The target is ribosome maturation factor RimM from a Dehalococcoidia bacterium, possibly a single domain of it: MTRSERTQAPVTIPDDHVVVGVIIGAWGLRGDVKVQAHSDYPDRFAPGSSVYLDNERCDILRVHGHKVGYVVGLDGVPDRTSAELLRGKTLTVPASELPSLDDDTFFYFDIIDMAVRTTSGESLGRIEEILSSGGNDVYIVRGAGKEVLIPAARDYINEVDVESGVMTVSLPEGYLD

The starting antibody Fv, numbered sequentially along each chain, is: VH: QVQLQQPGTDLVKPGASVKLSCKASGYTFTYYDVHWVKQRPGQGLEWIGNIFPLFDITNQNEKFKNKATLTVDKSSSTAYMHLSSLTSEDSAVYYCAIGIDVLEYWGQGTTLTVSS VL: DIVMTQSQKFMSTSVGDRVSVTCKASQNLYDELAWYQQKPGQSPKALIYSVSTRQSGVPDRFTGSGSGTDFTLTISDVQSEDLTEYFCEQDVQFPFTFGGGTKLEIK

This is the structural model for those sequences.
């Protein structure tokens, strides 16, 4: 059974996962999908890497460049018909498996209360808490009406300007629905 | 300005090998597949293959799998195509090109002549 | 391999005419079809992608149409610089393949 045949109803992503891409359509005839990447990490979609689709682990089999980011061959997606059924689905990874931010050290005092904005300039609030886990820390951002959890990982953090007190992030569409 | 620079001509003997170059500038080299295309008069355009420089991953037309080898040098933003065991059938213009939905930017092509 | 057929190798036309170049694929291309122009001694130039989307800088007189396996490049109000060669190309699967070309000539 192909992965597309097993995904007949919406699937809630696990609390400990983060979105790294969105499938926006099929490409070609072999089951490849066009992926709008929501990650700056260079090796995110390298062949042999794994992502999750409908909460099941998928290996990346093939990749090449495309106008919207990447074209990706996923294990368990054997043809274009199967790939077309995946349009709109998200690719996720466990937050604990994200590559950490750079080796640069940030003190707790420097991070707490930073203003957080998207790359388009939208304010998300301020960092009120830092949750430690077995992997990356998670910044809890509040103050713009909704609580936003942001892993301290290269996939999401574009810039940390300690002097100005501003953190700039890239978030995928639908990440915070 | 996006540019793909190719040497204009190369003359080689049958049985030899040649390494054709394509030097890229004006864009982030690792973001785009580099494609190679052969053109013989009367035979039109033939896609040889491509290489994705970020992961060094190739896709190649089966017709050319024992003829052409595609590589990149990321530090010099240069793509290479090695052609082996040359015959008169290999005399052609060879283009490199880049793009996403279409090959938007093309080199000027290298005219390879394999004299008998 | 997907075979791309341009059945008319040569077409005669005049400046100011409307001309249509056809391309037929051996299987469904969905929206993965492009058109290129090539002038003598020059590299190909992309005109149209995704069947009907013009590249930046391509004049309005070039339009692409079609679906499935049958595609057309139409040039309205042909200019003297348009009297050159045109290729269709599919990028729906590897290997990418080109049509054999259609050369527009002065009548």
């Amino acid at each position: 059974m192909t992965r597309s045949e097993r995904t007949q109803a919406p699937v809630t992503i696990p609390d400990d996962h983060v979105v790294v891409g969105v499938i926006i359509g099929a490409w070609g005839l072999r089951g490849d999908v066009k992926v709008q990447a929501h990650s700056d990490y260079p090796d995110r979609f390298a062949p042999g890497s794994s992502v999750y689709l409908d909460n099941e682990r998928c290996d990346i089999l093939r990749v090449h460049g495309h106008k919207v980011g990447y074209v990706v061959g996923l294990d368990g997606v054997p043809d274009r018909t199967s790939a077309e059924l995946l349009r709109g689905k998200t690719l996720t990874v466990p937050a604990s498996e994200l590559p950490s931010l750079d080796d640069d050290t940030f003190f707790y005092f420097d991070i707490i209360d930073m203003a957080v904005r998207t790359t388009s300039g939208e304010s998300l609030g301020r960092i009120e808490e830092i949750l430690s886990s077995g992997g990356n820390d998670v910044y809890i951002v509040r103050g713009a009406g909704k609580e936003v959890l942001i892993p301290a990982a290269r996939d999401y953090i574009n810039e940390v300007d300690v002097e100005s007190g501003v953190m700039t992030v890239s978030l995928p569409e639908g990440y915070l629905d | 300005q996006v540019q793909l620079q190719q040497p204009g001509t190369d003359l080689v003997k049958p049985g030899a090998s040649v390494k054709l170059s394509c030097k890229a500038s004006g864009y982030t080299f690792t973001y785009y597949d580099v494609h190679w295309v052969k053109q013989r008069p009367g035979q039109g355009l033939e896609w040889i293959g491509n290489i994705f420089p970020l992961f060094d991953i190739t896709n190649q037309n089966e017709k050319f799998k024992n003829k052409a080898t595609l590589t990149v040098d990321k530090s010099s933003s240069t793509a290479y195509m090695h052609l082996s065991s040359l015959t008169s059938e290999d005399s052609a213009v060879y283009y490199c090109a880049i793009g996403i939905d279409v090959l938007e930017y093309w080199g000027q092509g290298t005219t390879l002549t394999v004299s008998s | 391999d997907i075979v791309m057929t341009q059945s008319q190798k040569f077409m005669s036309t005049s400046v100011g005419d409307r001309v249509s170049v056809t391309c037929k694929a051996s299987q469904n291309l969905y929206d993965e079809l492009a058109w290129y122009q090539q002038k003598p001694g020059q590299s190909p130039k992309a005109l149209i992608y995704s069947v009907s989307t013009r590249q930046s800088g391509v004049p309005d007189r070039f339009t692409g149409s079609g679906s499935g396996t049958d595609f057309t490049l139409t040039i309205s109000d042909v200019q003297s610089e348009d009297l050159t060669e045109y290729f269709c190309e599919q990028d729906v699967q590897f290997p990418f393949t080109f049509g054999g070309g259609t050369k527009l000539e002065i009548k």

Nothing here is measured in a lab; every structure and outcome is a computed prediction.

## Step 1: Light-chain Y30R

If light-chain Y30R were the only change to the starting design, would binding stay the same?

Prediction: No, it would decrease.

In CDR-L1, Y30 rests against the target's L29 and R80. With arginine there, the complex cannot be modelled with confidence. An aromatic ring suits both a leucine and the long stem of an arginine, so the likely cost is losing that ring while bringing positive charge near R80. The starting design remains the running best.

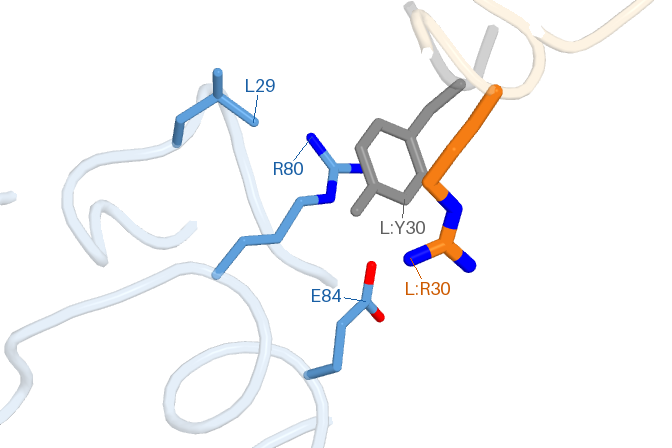
Light-chain Y30R is overlaid on the earlier pose near target L29, R80 and E84, with the old side chain gray, the new one orange and target residues blue. Throughout, dashed lines are the polar contacts of just the one model drawn; the text goes by what most predictions agree on, which may be fewer bonds.

## Step 2: Heavy-chain I57V

Would swapping the running best for the heavy-chain I57V variant improve our hit against the target?

Prediction: Yes, an improvement.

This CDR-H2 position touches the target's P47 as either isoleucine or valine. Valine keeps the branched, nonpolar shape with one carbon fewer and may fit more easily, though the contacts do not explain the gain. I57V joins the running best.

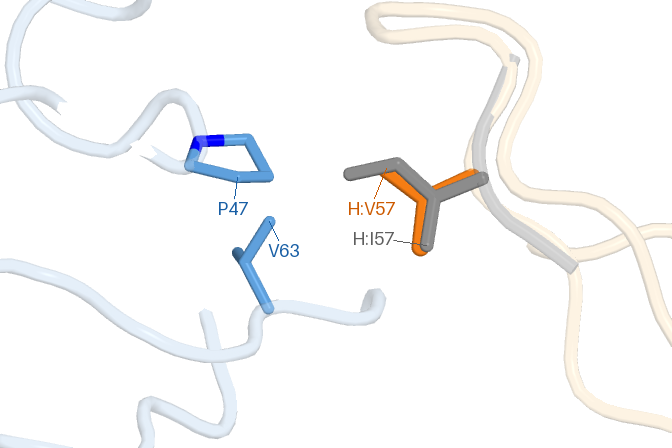
Heavy-chain I57V is shown beside target P47 and V63.

## Step 3: Heavy-chain F52Y + F55Y

If heavy-chain F52Y + F55Y were adopted, would the pair be worth keeping?

Prediction: No, binding declines sharply.

Both rings belong to CDR-H2. F52 lies against the target's V63, H64, G65 and Y70, while F55 covers P42, D43, F45, A46, P47 and V63. The variant has no reliable pose. Each tyrosine adds a hydroxyl that needs room and a hydrogen-bond partner, but this step cannot show which causes trouble. Both are dropped.

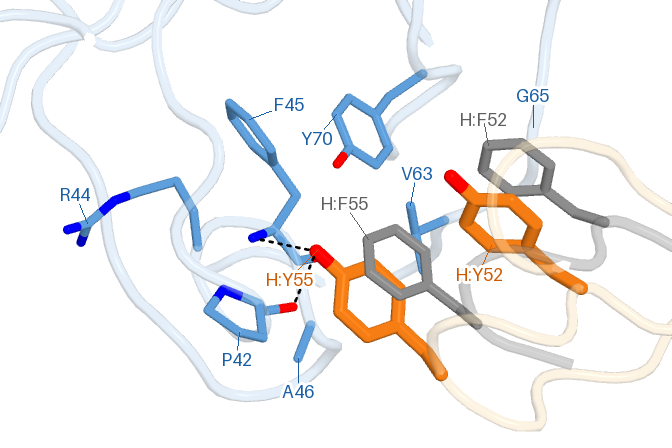
Heavy-chain F52Y + F55Y is shown with target residues including P42, F45, V63, G65 and Y70.

## Step 4: Heavy-chain D33S + F52L

What is your verdict on heavy-chain D33S + F52L: a help, a hindrance, or neither for binding?

Prediction: A hindrance.

D33, in CDR-H1, sits against the target's H64 and hydrogen-bonds to it and to the backbone of G65. The shorter serine keeps only the G65 bond. L52 retains the contacts with H64, G65 and Y70 but loses V63, while heavy-chain Y31 gains the target's P42. Losing H64 at position 33 is a plausible cost, although the substitutions are not separated here. The pair is set aside.

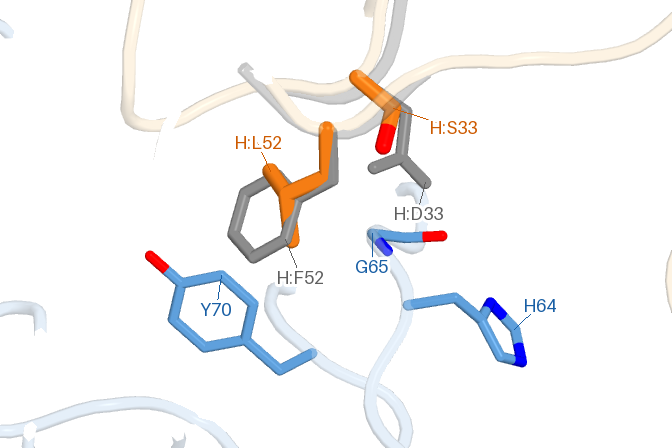
Heavy-chain D33S + F52L is shown near target H64, G65 and Y70, with the old binder overlaid on the new pose.

## Step 5: Heavy-chain D33I

Consider heavy-chain D33I. Does it raise, lower, or preserve binding?

Prediction: Lowers it, by a large margin.

Isoleucine's side chain cannot make aspartate's hydrogen bonds to the target's H64 and G65, and no dependable pose emerges. Together with the serine variant, this suggests that the site favors a polar group of aspartate's reach. D33 stays.

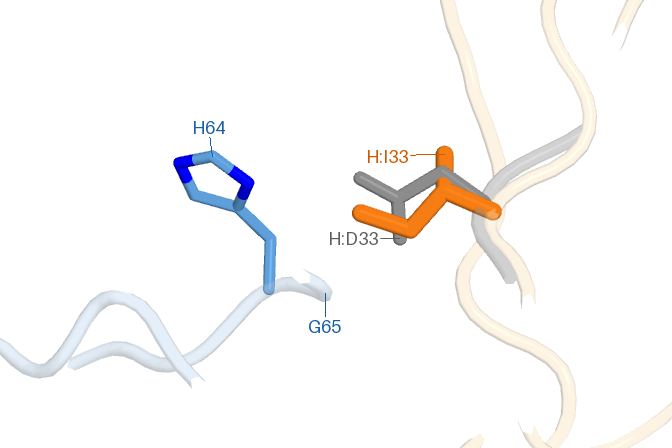
Heavy-chain D33I is overlaid on the earlier pose beside target H64 and G65.

## Step 6: Heavy-chain F55Y

If heavy-chain F55Y were the only difference from the running best, would binding remain the same?

Prediction: Yes, about the same.

Tyrosine keeps all of phenylalanine's contacts and adds hydrogen bonds to the backbone of the target's P42 and F45. These may merely repay the cost of taking a hydroxyl out of water. Since F55Y alone is tolerated, the decline in step 3 probably comes from F52Y or from combining the two. F55 is retained.

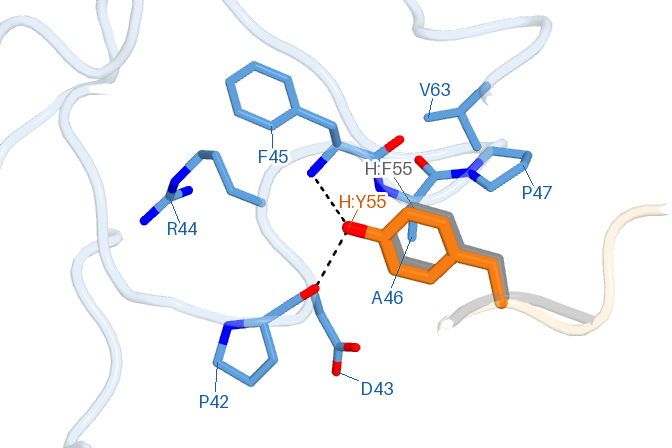
Heavy-chain F55Y is shown with target P42 through P47 and V63, with the old binder overlaid on the new pose.

## Step 7: Heavy-chain I100E + D101N

Would switching to heavy-chain I100E + D101N improve our hit?

Prediction: No, it is a lateral change.

In CDR-H3, I100 leans on the target's H66 and K67. Glutamate gives up H66 but stays against K67 and forms a salt bridge with it. D101 only grazes H66 in the running best, and asparagine makes no lasting contact. The negative charge effectively moves one position along, and the gains and losses may cancel. Neither substitution is kept.

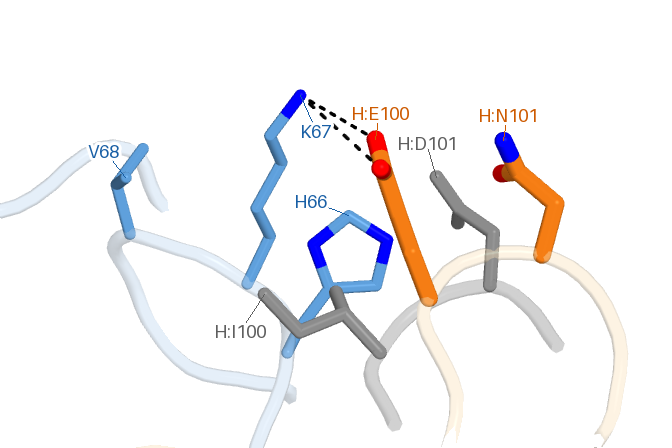
Heavy-chain I100E + D101N is shown near target H66, K67 and V68.

## Step 8: Heavy-chain G99N

Would heavy-chain G99N be worth keeping for binding purposes?

Prediction: Yes, binding improves with it.

Neither glycine nor asparagine makes consistent contact with the target from this CDR-H3 position, and neighboring I100 even loses the target's H66. The contacts therefore offer no explanation. Replacing a flexible glycine might steady the loop, but that is conjecture. G99N is carried forward.

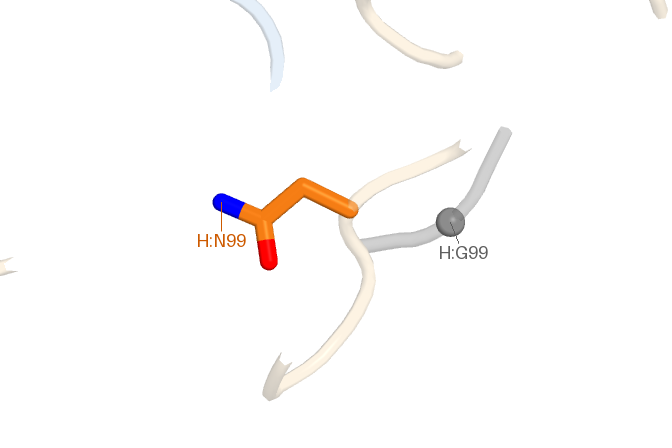
Heavy-chain G99N is shown with no target residue close enough to draw.

## Step 9: Light-chain V92F + F96Y

Is light-chain V92F + F96Y a help, a hindrance, or neither for binding?

Prediction: A help.

In CDR-L3, V92 makes a backbone-to-backbone hydrogen bond with the target's G28. Phenylalanine keeps it and adds packing against G28 and L29, a natural match for a nonpolar ring. F96 lies against the target's W27, whereas Y96 only brushes W27, H64 and H66.

The pose also shifts. Light-chain E32 gains a hydrogen bond to the target's H66, heavy-chain I100 a backbone bond to K67, and heavy-chain Y31 a contact with P42. Meanwhile heavy-chain L54 loses Y70, and F55 loses P42 and P47. With so much moving, neither substitution can take the credit alone. Both enter the running best.

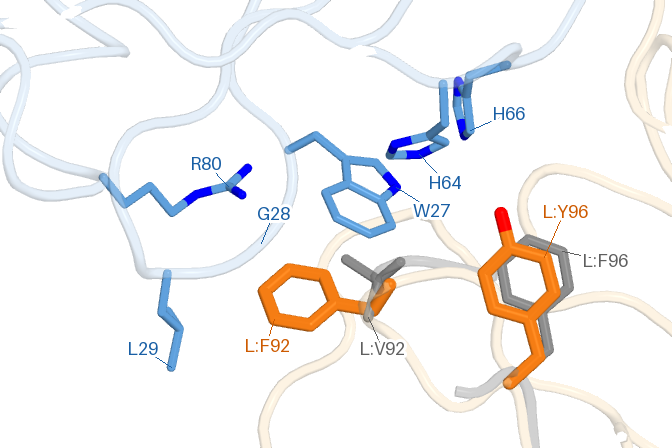
Light-chain V92F + F96Y is shown near target W27, G28, L29, H64 and H66, with the old binder overlaid on the new pose.

## Step 10: Light-chain E32D

Take light-chain E32D. Does it raise, lower, or preserve binding?

Prediction: Lowers it.

From CDR-L1, E32 forms salt bridges with the target's K34 and K67 and a hydrogen bond with H66. Aspartate has the same charge but is one carbon shorter, and it keeps only K34. Heavy-chain contacts rearrange too: L54 regains Y70, F55 regains P42, D101 meets K67, and Y31 loses P42. Reach appears to matter as well as charge, so E32 stays.

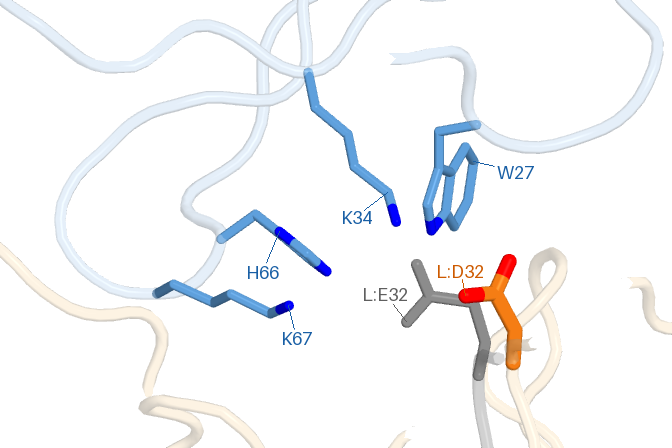
Light-chain E32D is shown with target W27, K34, H66 and K67.

## Step 11: Light-chain F94Y

If light-chain F94Y were the only difference from the running best, would binding hold steady?

Prediction: No, it would decrease.

F94, in CDR-L3, nestles against the target's W27 and H64. Tyrosine preserves both contacts and adds a hydrogen bond to H64, so the contacts alone do not account for the decline. The hydroxyl may cost more to bury than its bond returns. F94 is kept.

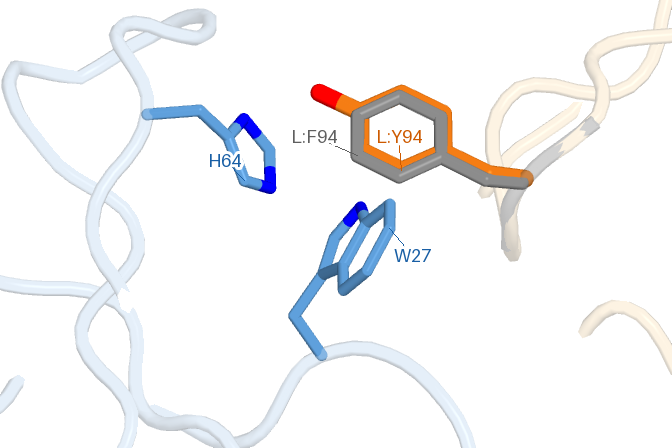
Light-chain F94Y is shown beside target W27 and H64.

## Step 12: Heavy-chain D101Y + light-chain F92H

Would replacing the running best with heavy-chain D101Y + light-chain F92H improve our hit?

Prediction: No, a large setback.

Heavy-chain D101 only skims the target's K67 and V68; tyrosine settles against K67 but removes a negative charge near that lysine. Light-chain H92 keeps the backbone bond and packing with the target's G28 but loses L29, as might be expected of a smaller, more polar ring. Either change could be responsible, and both are discarded.

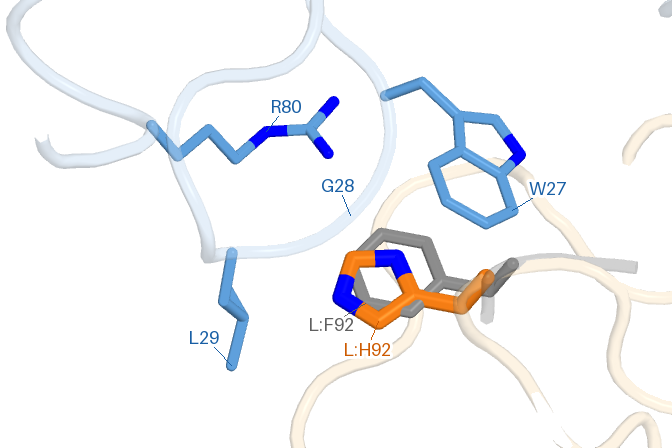
Light-chain F92H is shown with target W27, G28, L29 and R80.

## Step 13: Heavy-chain F52L

If heavy-chain F52L were adopted by itself, would it be worth keeping?

Prediction: Yes, binding improves with it.

Leucine keeps phenylalanine's contacts with the target's H64 and Y70 and trades G65 for V63. Nearby, heavy-chain F55 recovers P47. A smaller nonpolar side chain may let CDR-H2 sit more snugly. This points toward D33S as the problem in step 4, although the surrounding design has since changed. F52L joins the running best.

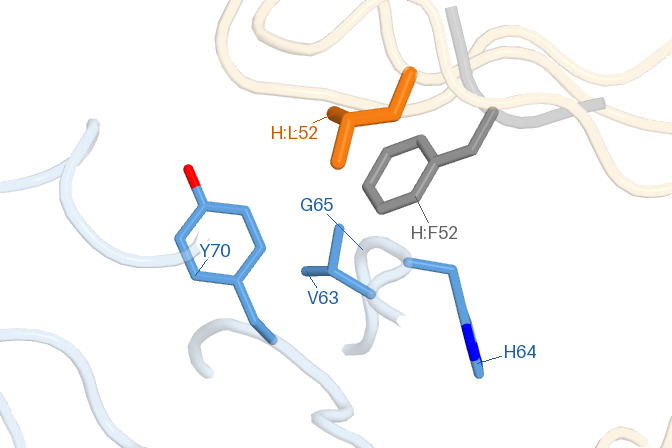
Heavy-chain F52L is shown with target V63, H64, G65 and Y70.

## Step 14: Light-chain Q93M + F94I

How would you judge light-chain Q93M + F94I: a help, a hindrance, or neither for binding?

Prediction: Neither, really.

In CDR-L3, Q93 has only a glancing contact with the target's W27, while methionine lies against L29. I94 keeps the contacts with W27 and H64, suggesting that an aromatic ring is not essential there, at least alongside M93. Heavy-chain L52 loses V63, perhaps offsetting any gain. The pair is not adopted.

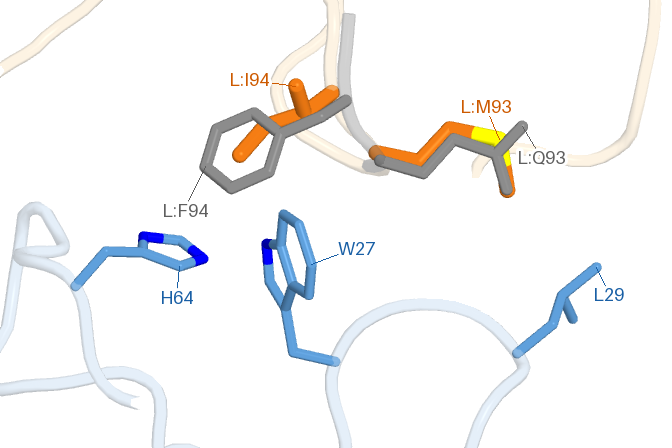
Light-chain Q93M + F94I is shown near target W27, L29 and H64.

## The resulting design

The best design is that of step 13, carrying heavy-chain F52L + I57V + G99N and light-chain V92F + F96Y. It is predicted to bind far better than the start, with moderate confidence in the modelled interface.

Its sequence is: VH: QVQLQQPGTDLVKPGASVKLSCKASGYTFTYYDVHWVKQRPGQGLEWIGNILPLFDVTNQNEKFKNKATLTVDKSSSTAYMHLSSLTSEDSAVYYCAINIDVLEYWGQGTTLTVSS VL: DIVMTQSQKFMSTSVGDRVSVTCKASQNLYDELAWYQQKPGQSPKALIYSVSTRQSGVPDRFTGSGSGTDFTLTISDVQSEDLTEYFCEQDFQFPYTFGGGTKLEIK

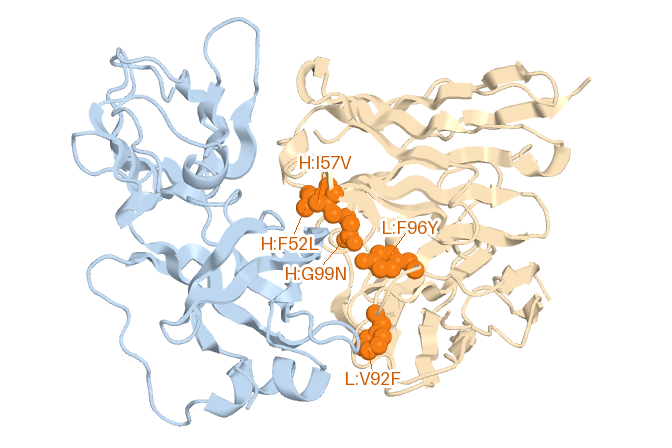
The final complex is shown with the target pale blue, the binder pale orange and side chains that differ from the start as orange spheres.

## What this target wants

The predictions favor nonpolar CDR-H2 side chains over the target's P42 to P47 loop and nearby V63, H64 and Y70: heavy-chain L52, L54 and V57, with phenylalanine or tyrosine at 55. They also favor light-chain F92 against G28 and L29, a nonpolar residue at 94 against W27 and H64, and Y30 beside R80.

The favored polar anchors are heavy-chain D33 at the target's G65 backbone and light-chain E32, long enough to reach K34, H66 and K67. Light-chain D31 and S50 add polar contacts to K34 and K67, though neither is varied here. Heavy-chain N99 seems to help indirectly.

The predictions argue against isoleucine at heavy-chain 33 and, on the light chain, arginine at 30, a shorter acid at 32 and tyrosine at 94. Heavy-chain D33S, F52Y and D101Y and light-chain F92H are suspect, but are seen only in pairs. An extra hydrogen bond is not enough by itself to improve predicted binding to this surface.